Researcher: The target is a DUF3168 domain-containing protein from Bacillota, possibly just one domain of it: MIKLRKELLSLLNALHPRVYYQDAPDNAQYPYIVFDFPTSSFDGGGLEVVTVDIDGWARPKDGDTTELELLMEKIKDIDKTTCSNDGFAATFYLENRLALTDDDKKIKRRKFIFQARVFDRS

The starting design is a 70-residue minibinder: SPKPLESPAERRAYLRSLEFYLESRLRGAGPDDPKELASLHHMIAYFVGQFPESPVLRELLRRVREKRAQ

In silico complex, binder last:
Amino acid sequence: MIKLRKELLSLLNALHPRVYYQDAPDNAQYPYIVFDFPTSSFDGGGLEVVTVDIDGWARPKDGDTTELELLMEKIKDIDKTTCSNDGFAATFYLENRLALTDDDKKIKRRKFIFQARVFDRS
Amino acid sequence: SPKPLESPAERRAYLRSLEFYLESRLRGAGPDDPKELASLHHMIAYFVGQFPESPVLRELLRRVREKRAQ
């Protein structure tokens, strides 16, 4: 998972400066991206299929989600991207889009679920 | 550095999994999906270098190039 984390962090940082693995700091500036790998499965050979959660978080004035929506559109470009280096290769596929609600109505959250198809000998 | 596969059996199992996956992707990739074809071409080319003994990977490389040219 370390190589997959580093590659995805690099891809997302090319799109936005505030990207966090698993948790954002309490004082994180909005908007920001959080990603995680909640589950994976193996085929018994070389393939690992990883579920990838990617969330955009915003606290917009007047509830206007346009900036967050534009950020999420940039994240869609990860779909069908292949990364490779030193015994590692992965391709990302966008699987689901979710709009999530939060207890604080001023916080807006959008989620993509990707699958990463990973071959890793590192 | 990539870890060496521990045995010939491990190398064959890994290679079969890889060949099956890439062939399946290529079959599902239409000429109207250039981003998928480019992504697949990248992955096939990378693994042709890792497994020069595989005639299957070399054939997949030829096929993805041909499909991209359509």

Where does it sit?

Modeller: Its first two helices lie against target strands carrying K80 to S84, A89 to Y93, and R117 to F119. Target loops around D43, D86 and R121 border the site. All structures and effects on binding here are computed from a prediction of the interface, not measured. Each variant is compared with the reference, the best design so far.

Researcher: Is the variant with E to R at position 36 worse at binding than the reference?

Modeller: Yes, it is predicted to be far worse. E36, in helix 2, lies against target K80 and hydrogen-bonds to target Y93. With arginine there is no reliable pose, plausibly because a positive charge now faces the lysine.

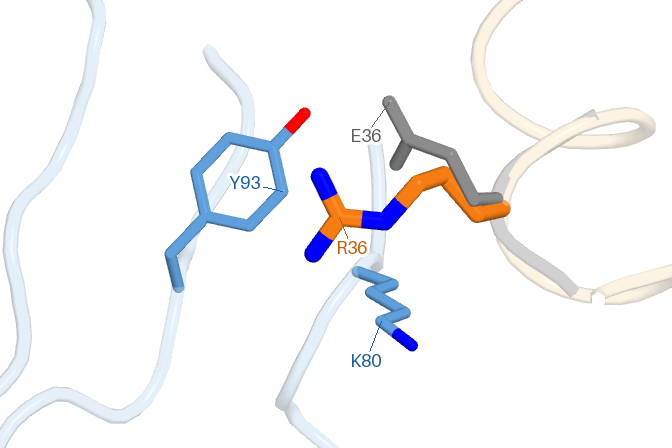
E to R at position 36, overlaid on the reference pose near target K80 and Y93, with the old side chain gray, the new one orange and target residues blue. Each close-up shows one of several predicted models, with close polar atoms joined by dashes; the discussion ignores those that don't recur across predictions.

Researcher: If we introduce Y to E at position 21, E to H at 36 and Y to F at 46, should the binder improve?

Modeller: No, expect a decline. Besides altering E36, this replaces Y21, which rests on target R117 and F119, and removes the hydroxyl from Y46, which hydrogen-bonds to the target backbone at N85 and G87. The placement becomes uncertain, and no single substitution can be blamed.

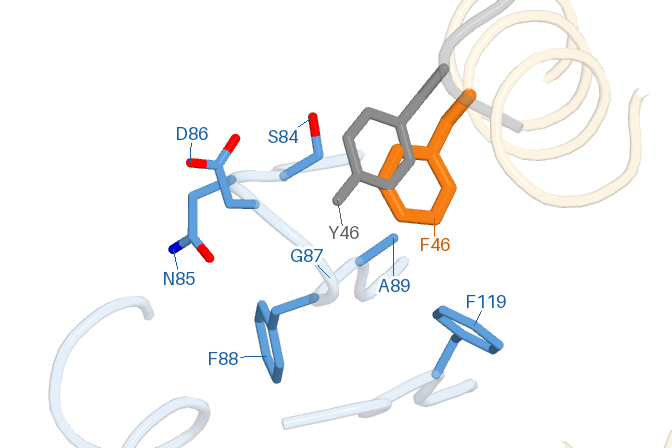
Y to F at position 46, with target S84 through A89 and F119.

Researcher: How does Y to F at position 21 fare against the reference?

Modeller: It fares far worse in the prediction, with no dependable pose. Phenylalanine keeps the ring that meets target R117 and F119 from helix 1, so those contacts don't explain the loss.

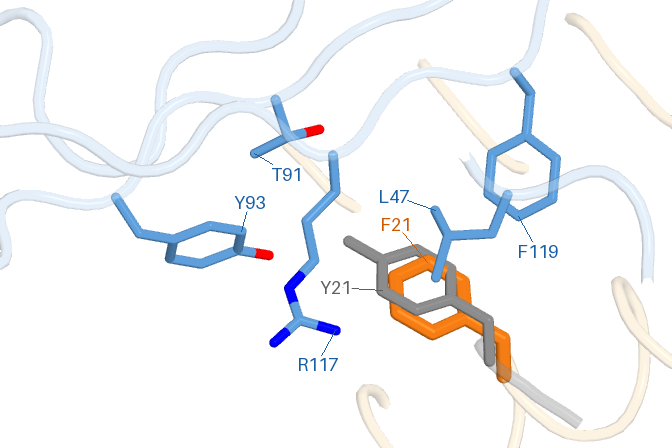
Y to F at position 21, among target L47, T91, Y93, R117 and F119.

Researcher: In which direction do Y to K at position 14 and K to R at 35 push binding?

Modeller: Sharply downward, as modelled. Y14, in helix 1, covers target G46, F119 and R121, while K35, in helix 2, hydrogen-bonds to the target backbone at D77 and D79. The variant finds no settled position. Trading a ring for a positive charge near R121 may hurt, but the effects aren't separated.

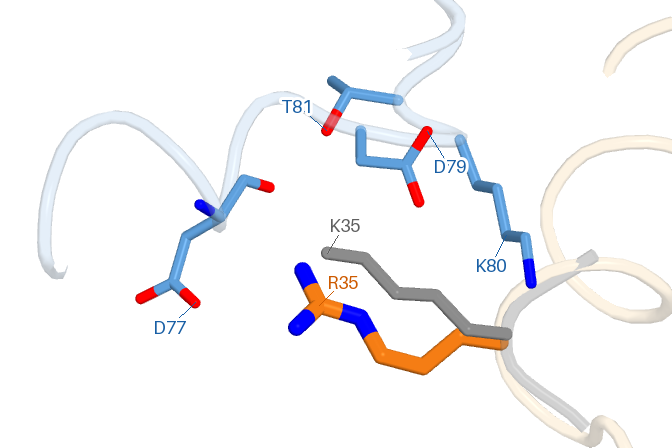
K to R at position 35, overlaid on the reference pose near target D77, D79, K80 and T81.

Researcher: What is the net effect of K to V at position 3?

Modeller: A large predicted loss. K3, in the binder's opening loop, pairs its backbone with that of target R121 and touches target S122. Valine could make that backbone bond too, so the contacts don't readily explain why the pose becomes unreliable.

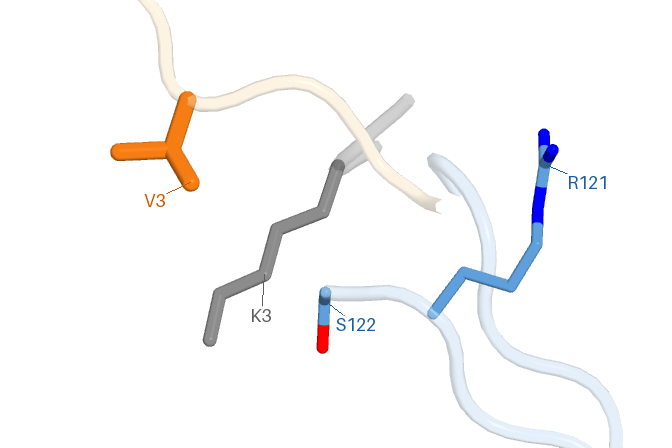
K to V at position 3, overlaid on the reference pose beside target R121 and S122.

Researcher: Does the variant with S to T at position 17 and Y to V at 46 bind worse?

Modeller: Yes, much worse by prediction, and it has no convincing placement. S17, in helix 1, hydrogen-bonds to target D43 and the backbone of target G46, where an extra methyl might crowd it. Valine also lacks the ring that Y46 lays on target S84 and A89. Either could matter.

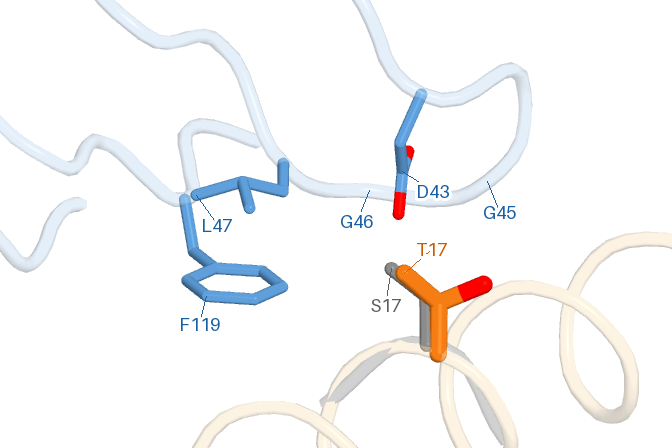
S to T at position 17, overlaid on the reference pose near target D43, G45, G46 and L47.

Researcher: Should we expect improvement from H to K at position 42 with Q to L at 50?

Modeller: No, expect a steep decline. In helix 2, H42 rests on target T82 and hydrogen-bonds to target S84, and Q50 hydrogen-bonds to target R121. Leucine's side chain cannot make such a bond, and lysine may fit poorly, but with no trustworthy pose the cause stays open.

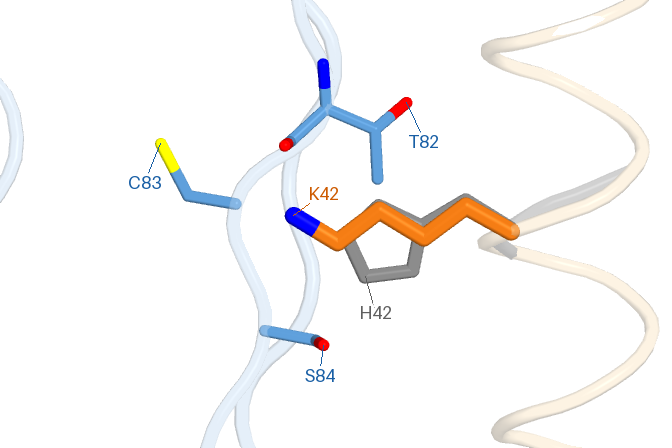
H to K at position 42, overlaid on the reference pose by target T82, C83 and S84.

Researcher: How does the variant with L to F at position 5, A to S at 13 and Y to F at 46 compare?

Modeller: It is predicted to fare far better and becomes the reference. F5 lies on target R121 as leucine did, and the backbones of binder K3 and P4 gain hydrogen bonds to that arginine. S13 makes no lasting contact. F46 gives up tyrosine's hydrogen bonds but lies against target S84, N85, F88 and A89. Better packing at the site's edge may help, though the credit can't be divided.

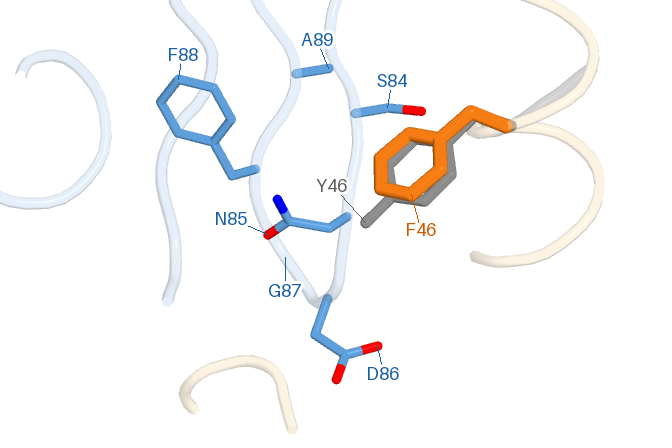
Y to F at position 46, beside target S84 through A89.

Researcher: Which way do S to H at position 39 and M to R at 43 move binding?

Modeller: Far downward in the prediction, leaving no clear pose. S39, in helix 2, hydrogen-bonds to target T82 and the backbone of target K80, and M43 covers target T82, A89 and A90. A ring may be too bulky at 39, and a charge may be unwelcome over the alanines.

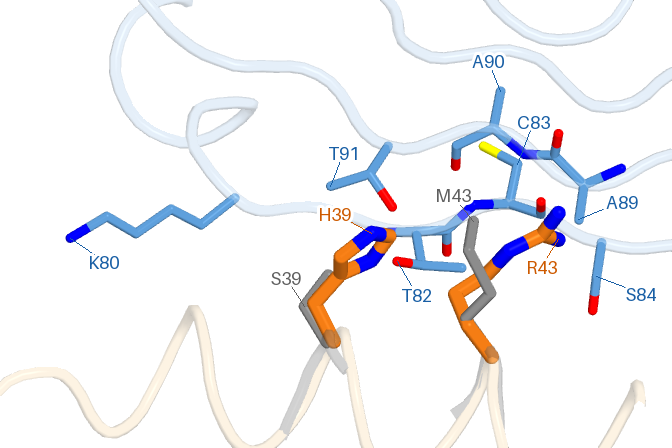
S to H at position 39 and M to R at 43, overlaid on the reference pose near target K80, T82, A89 and A90.

Researcher: What is the net effect of Y to E at position 21 alone?

Modeller: A predicted gain, so it is carried forward. Glutamate keeps tyrosine's contacts with target L47, R117 and F119 and adds a salt bridge to R117, the likely benefit. Its earlier appearance in a losing variant came with E to H at 36 and a different background.

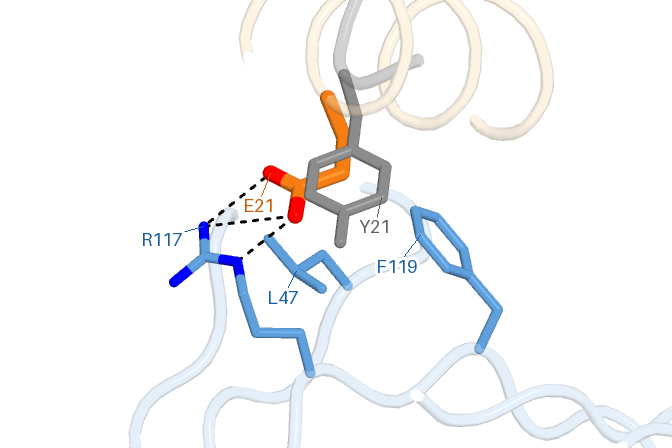
Y to E at position 21, with target L47, R117 and F119.

Researcher: Is binding worse with E to H at position 36, L to S at 40 and H to E at 42?

Modeller: No, the predictions are comparable, and the reference stays. H36 still touches target K80 but loses target Y93, which binder R25 now hydrogen-bonds. Neither residue at 40 steadily touches the target, and E42 preserves histidine's contacts with target T82 and S84.

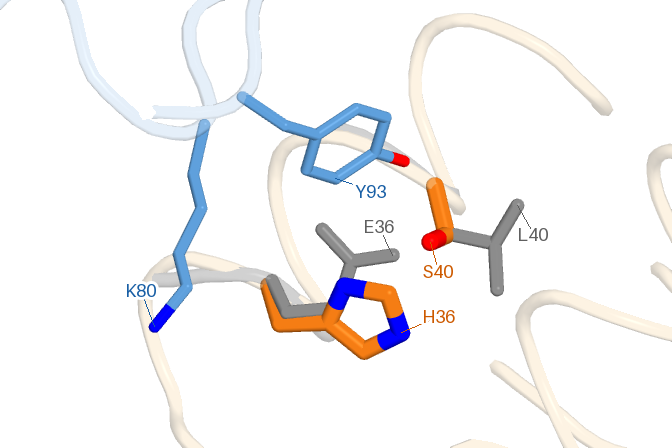
E to H at position 36 and L to S at 40, with target K80 and Y93.

Researcher: Would H to E at position 42 improve the binder by itself?

Modeller: No, expect no meaningful change, so it isn't kept. Glutamate rests on target T82 and hydrogen-bonds to target S84, just as histidine does. That role appears to matter more than the ring.

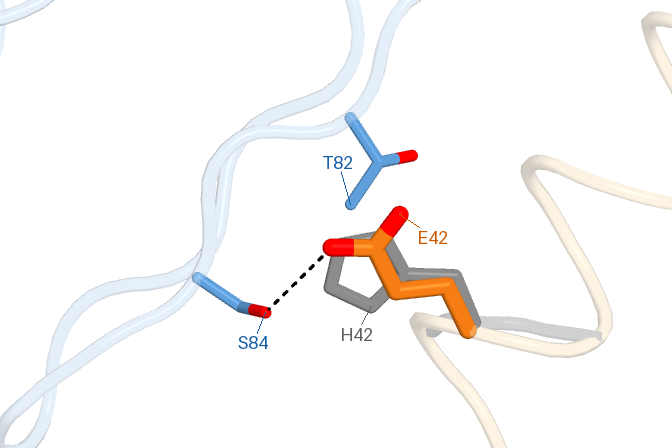
H to E at position 42, beside target T82 and S84.

Researcher: How do G to R at position 28, S to A at 39 and H to E at 42 fare together?

Modeller: Far worse, as computed, with no reliable placement. E42 was neutral alone, and G28 has no steady target contact. Alanine removes the hydroxyl that S39 offers the target around K80 and T82, making it the likelier cause, although arginine at 28 could contribute.

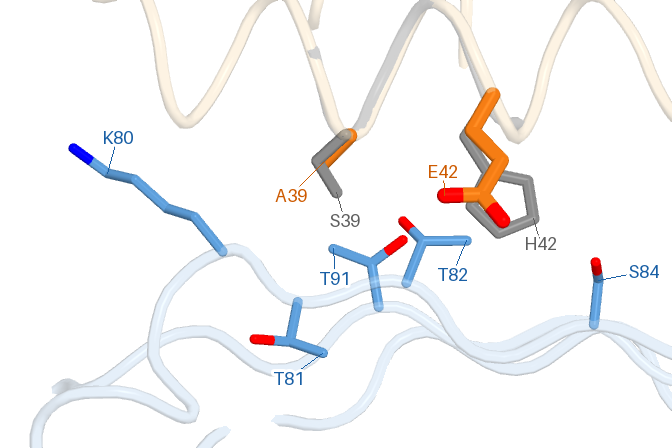
S to A at position 39 and H to E at 42, overlaid on the reference pose near target K80, T82 and S84.

Researcher: In which direction do S to R at position 24, E to H at 36 and S to A at 39 push binding?

Modeller: Strongly downward, by prediction, and the pose is uncertain. S24, in helix 1, has no steady target contact, whereas E36 and S39 hold the target around K80, T82 and Y93. The result fits a need for the serine hydroxyl at 39 without isolating it.

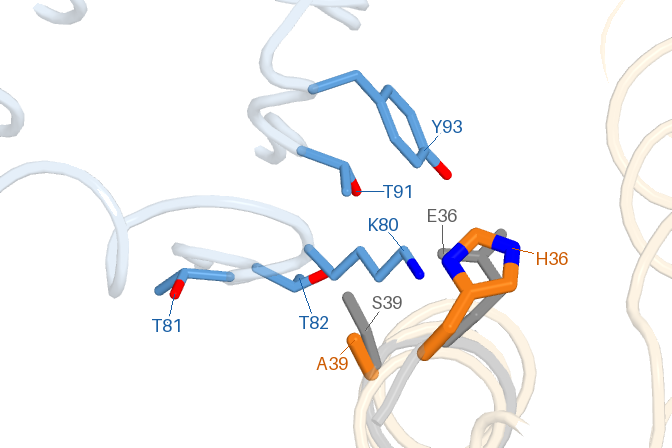
S to A at position 39 and E to H at 36, overlaid on the reference pose near target K80, T82 and Y93.

Researcher: What is the net effect of E to H at position 36, H to E at 42 and E to A at 66?

Modeller: A net loss is predicted. H36 keeps the contacts with target K80 and Y93, E42 keeps those with target T82 and S84, and position 66, in helix 3, stays off the interface. Binder R25 no longer rests on Y93, but the contacts offer little explanation.

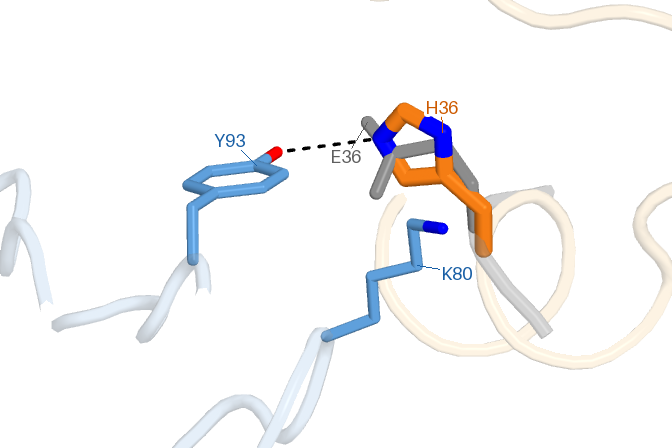
E to H at position 36, shown with target K80 and Y93.

Researcher: Is E to H at position 36 alone worse than the reference?

Modeller: Yes, it is predicted to be worse. Histidine still touches target K80 and hydrogen-bonds to target Y93, so the cost may be the missing negative charge near the lysine. That cost must depend on context, since the variant that also had S40 and E42 held level.

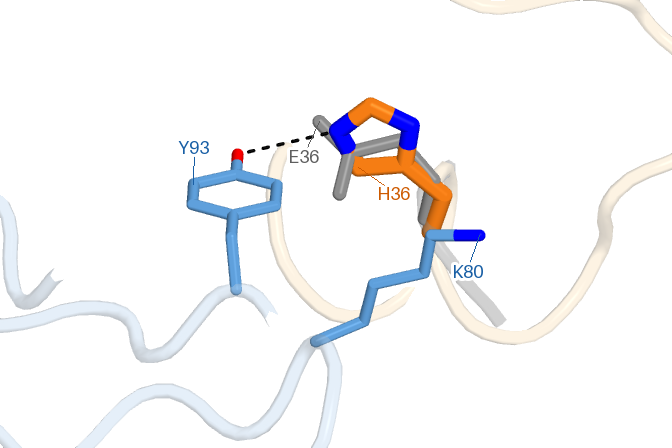
E to H at position 36, next to target K80 and Y93.

Researcher: Should S to R at position 24 with E to H at 36 improve things?

Modeller: No, expect a large decline, beyond that of H36 alone. H36 retains its contacts, while R24 brings a positive charge near target R117, and binder E21 stops lying against that arginine. In this setting, R24 may disturb their pairing.

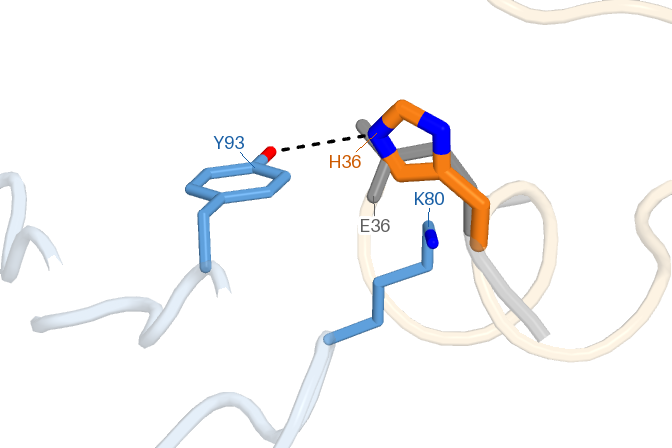
E to H at position 36, with target K80 and Y93 drawn.

Researcher: How does L to G at position 18 with S to R at 24 fare?

Modeller: It fares better in the prediction and becomes the reference. L18, in helix 1, rested on target F119, which glycine only grazes. R24 again sits near target R117, so that like charge is evidently tolerable here. Binder R25 regains contact with target T91 and a hydrogen bond to target Y93, and binder H42 gains one to the backbone of target T82. Removing leucine may let the helices settle differently, but the substituted residues' own contacts don't explain the gain.

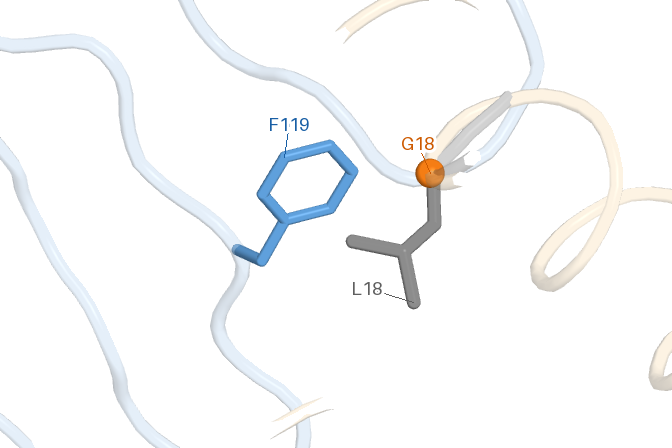
L to G at position 18, beside target F119.

Researcher: Which way do E to Q at position 21 and H to N at 42 move binding?

Modeller: Steeply downward, as modelled. Q21 has a hydrogen bond to target R117 in place of the salt bridge. N42 still touches target T82 but loses histidine's hydrogen bonds and its contact with target C83 and S84. Both losses are plausible causes.

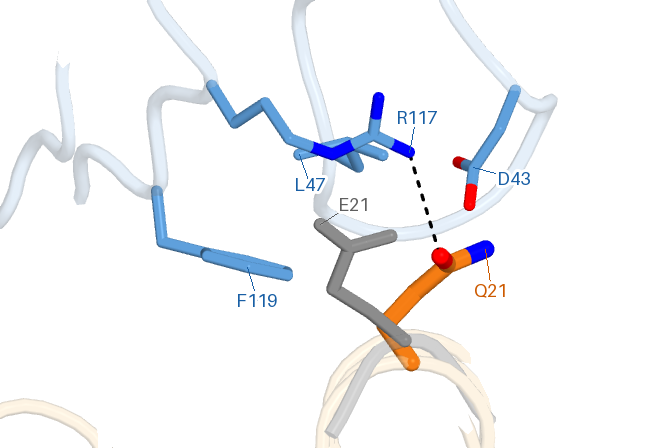
E to Q at position 21, with target D43, L47, R117 and F119.

Researcher: Which design is best overall?

Modeller: The one carrying F5, S13, G18, E21, R24 and F46. It is predicted to bind far better than the start, with a confidently modelled interface: SPKPFESPAERRSYLRSGEFELERRLRGAGPDDPKELASLHHMIAFFVGQFPESPVLRELLRRVREKRAQ

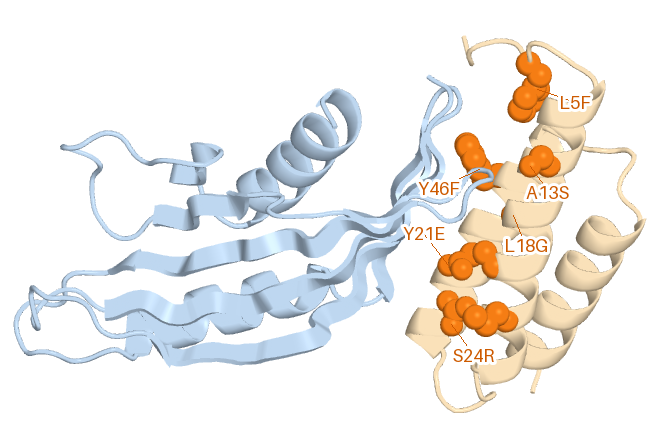
The final complex, with the target pale blue, the binder pale orange and side chains that differ from the start as orange spheres.

Researcher: What does this target want from a binder?

Modeller: The predictions favor acidic side chains facing its positive charges: E21 at target R117, and E36, alongside D33, at target K80. They favor serine at 39 for hydrogen bonds around target T82, and histidine or glutamate at 42 to reach target S84. The best design also sets M43, F46 and F47 over target A89 and F119, F5 and Y14 against target R121, and S17 at target D43, though none of these is tested singly.

The predictions argue against arginine or histidine at 36, phenylalanine at 21 and valine at 3. Replacing S39, putting arginine at 43 or neutralizing E21 also looks risky, on evidence from combined substitutions. G18 and R24 are favored as a pair, so neither should be assumed to help alone.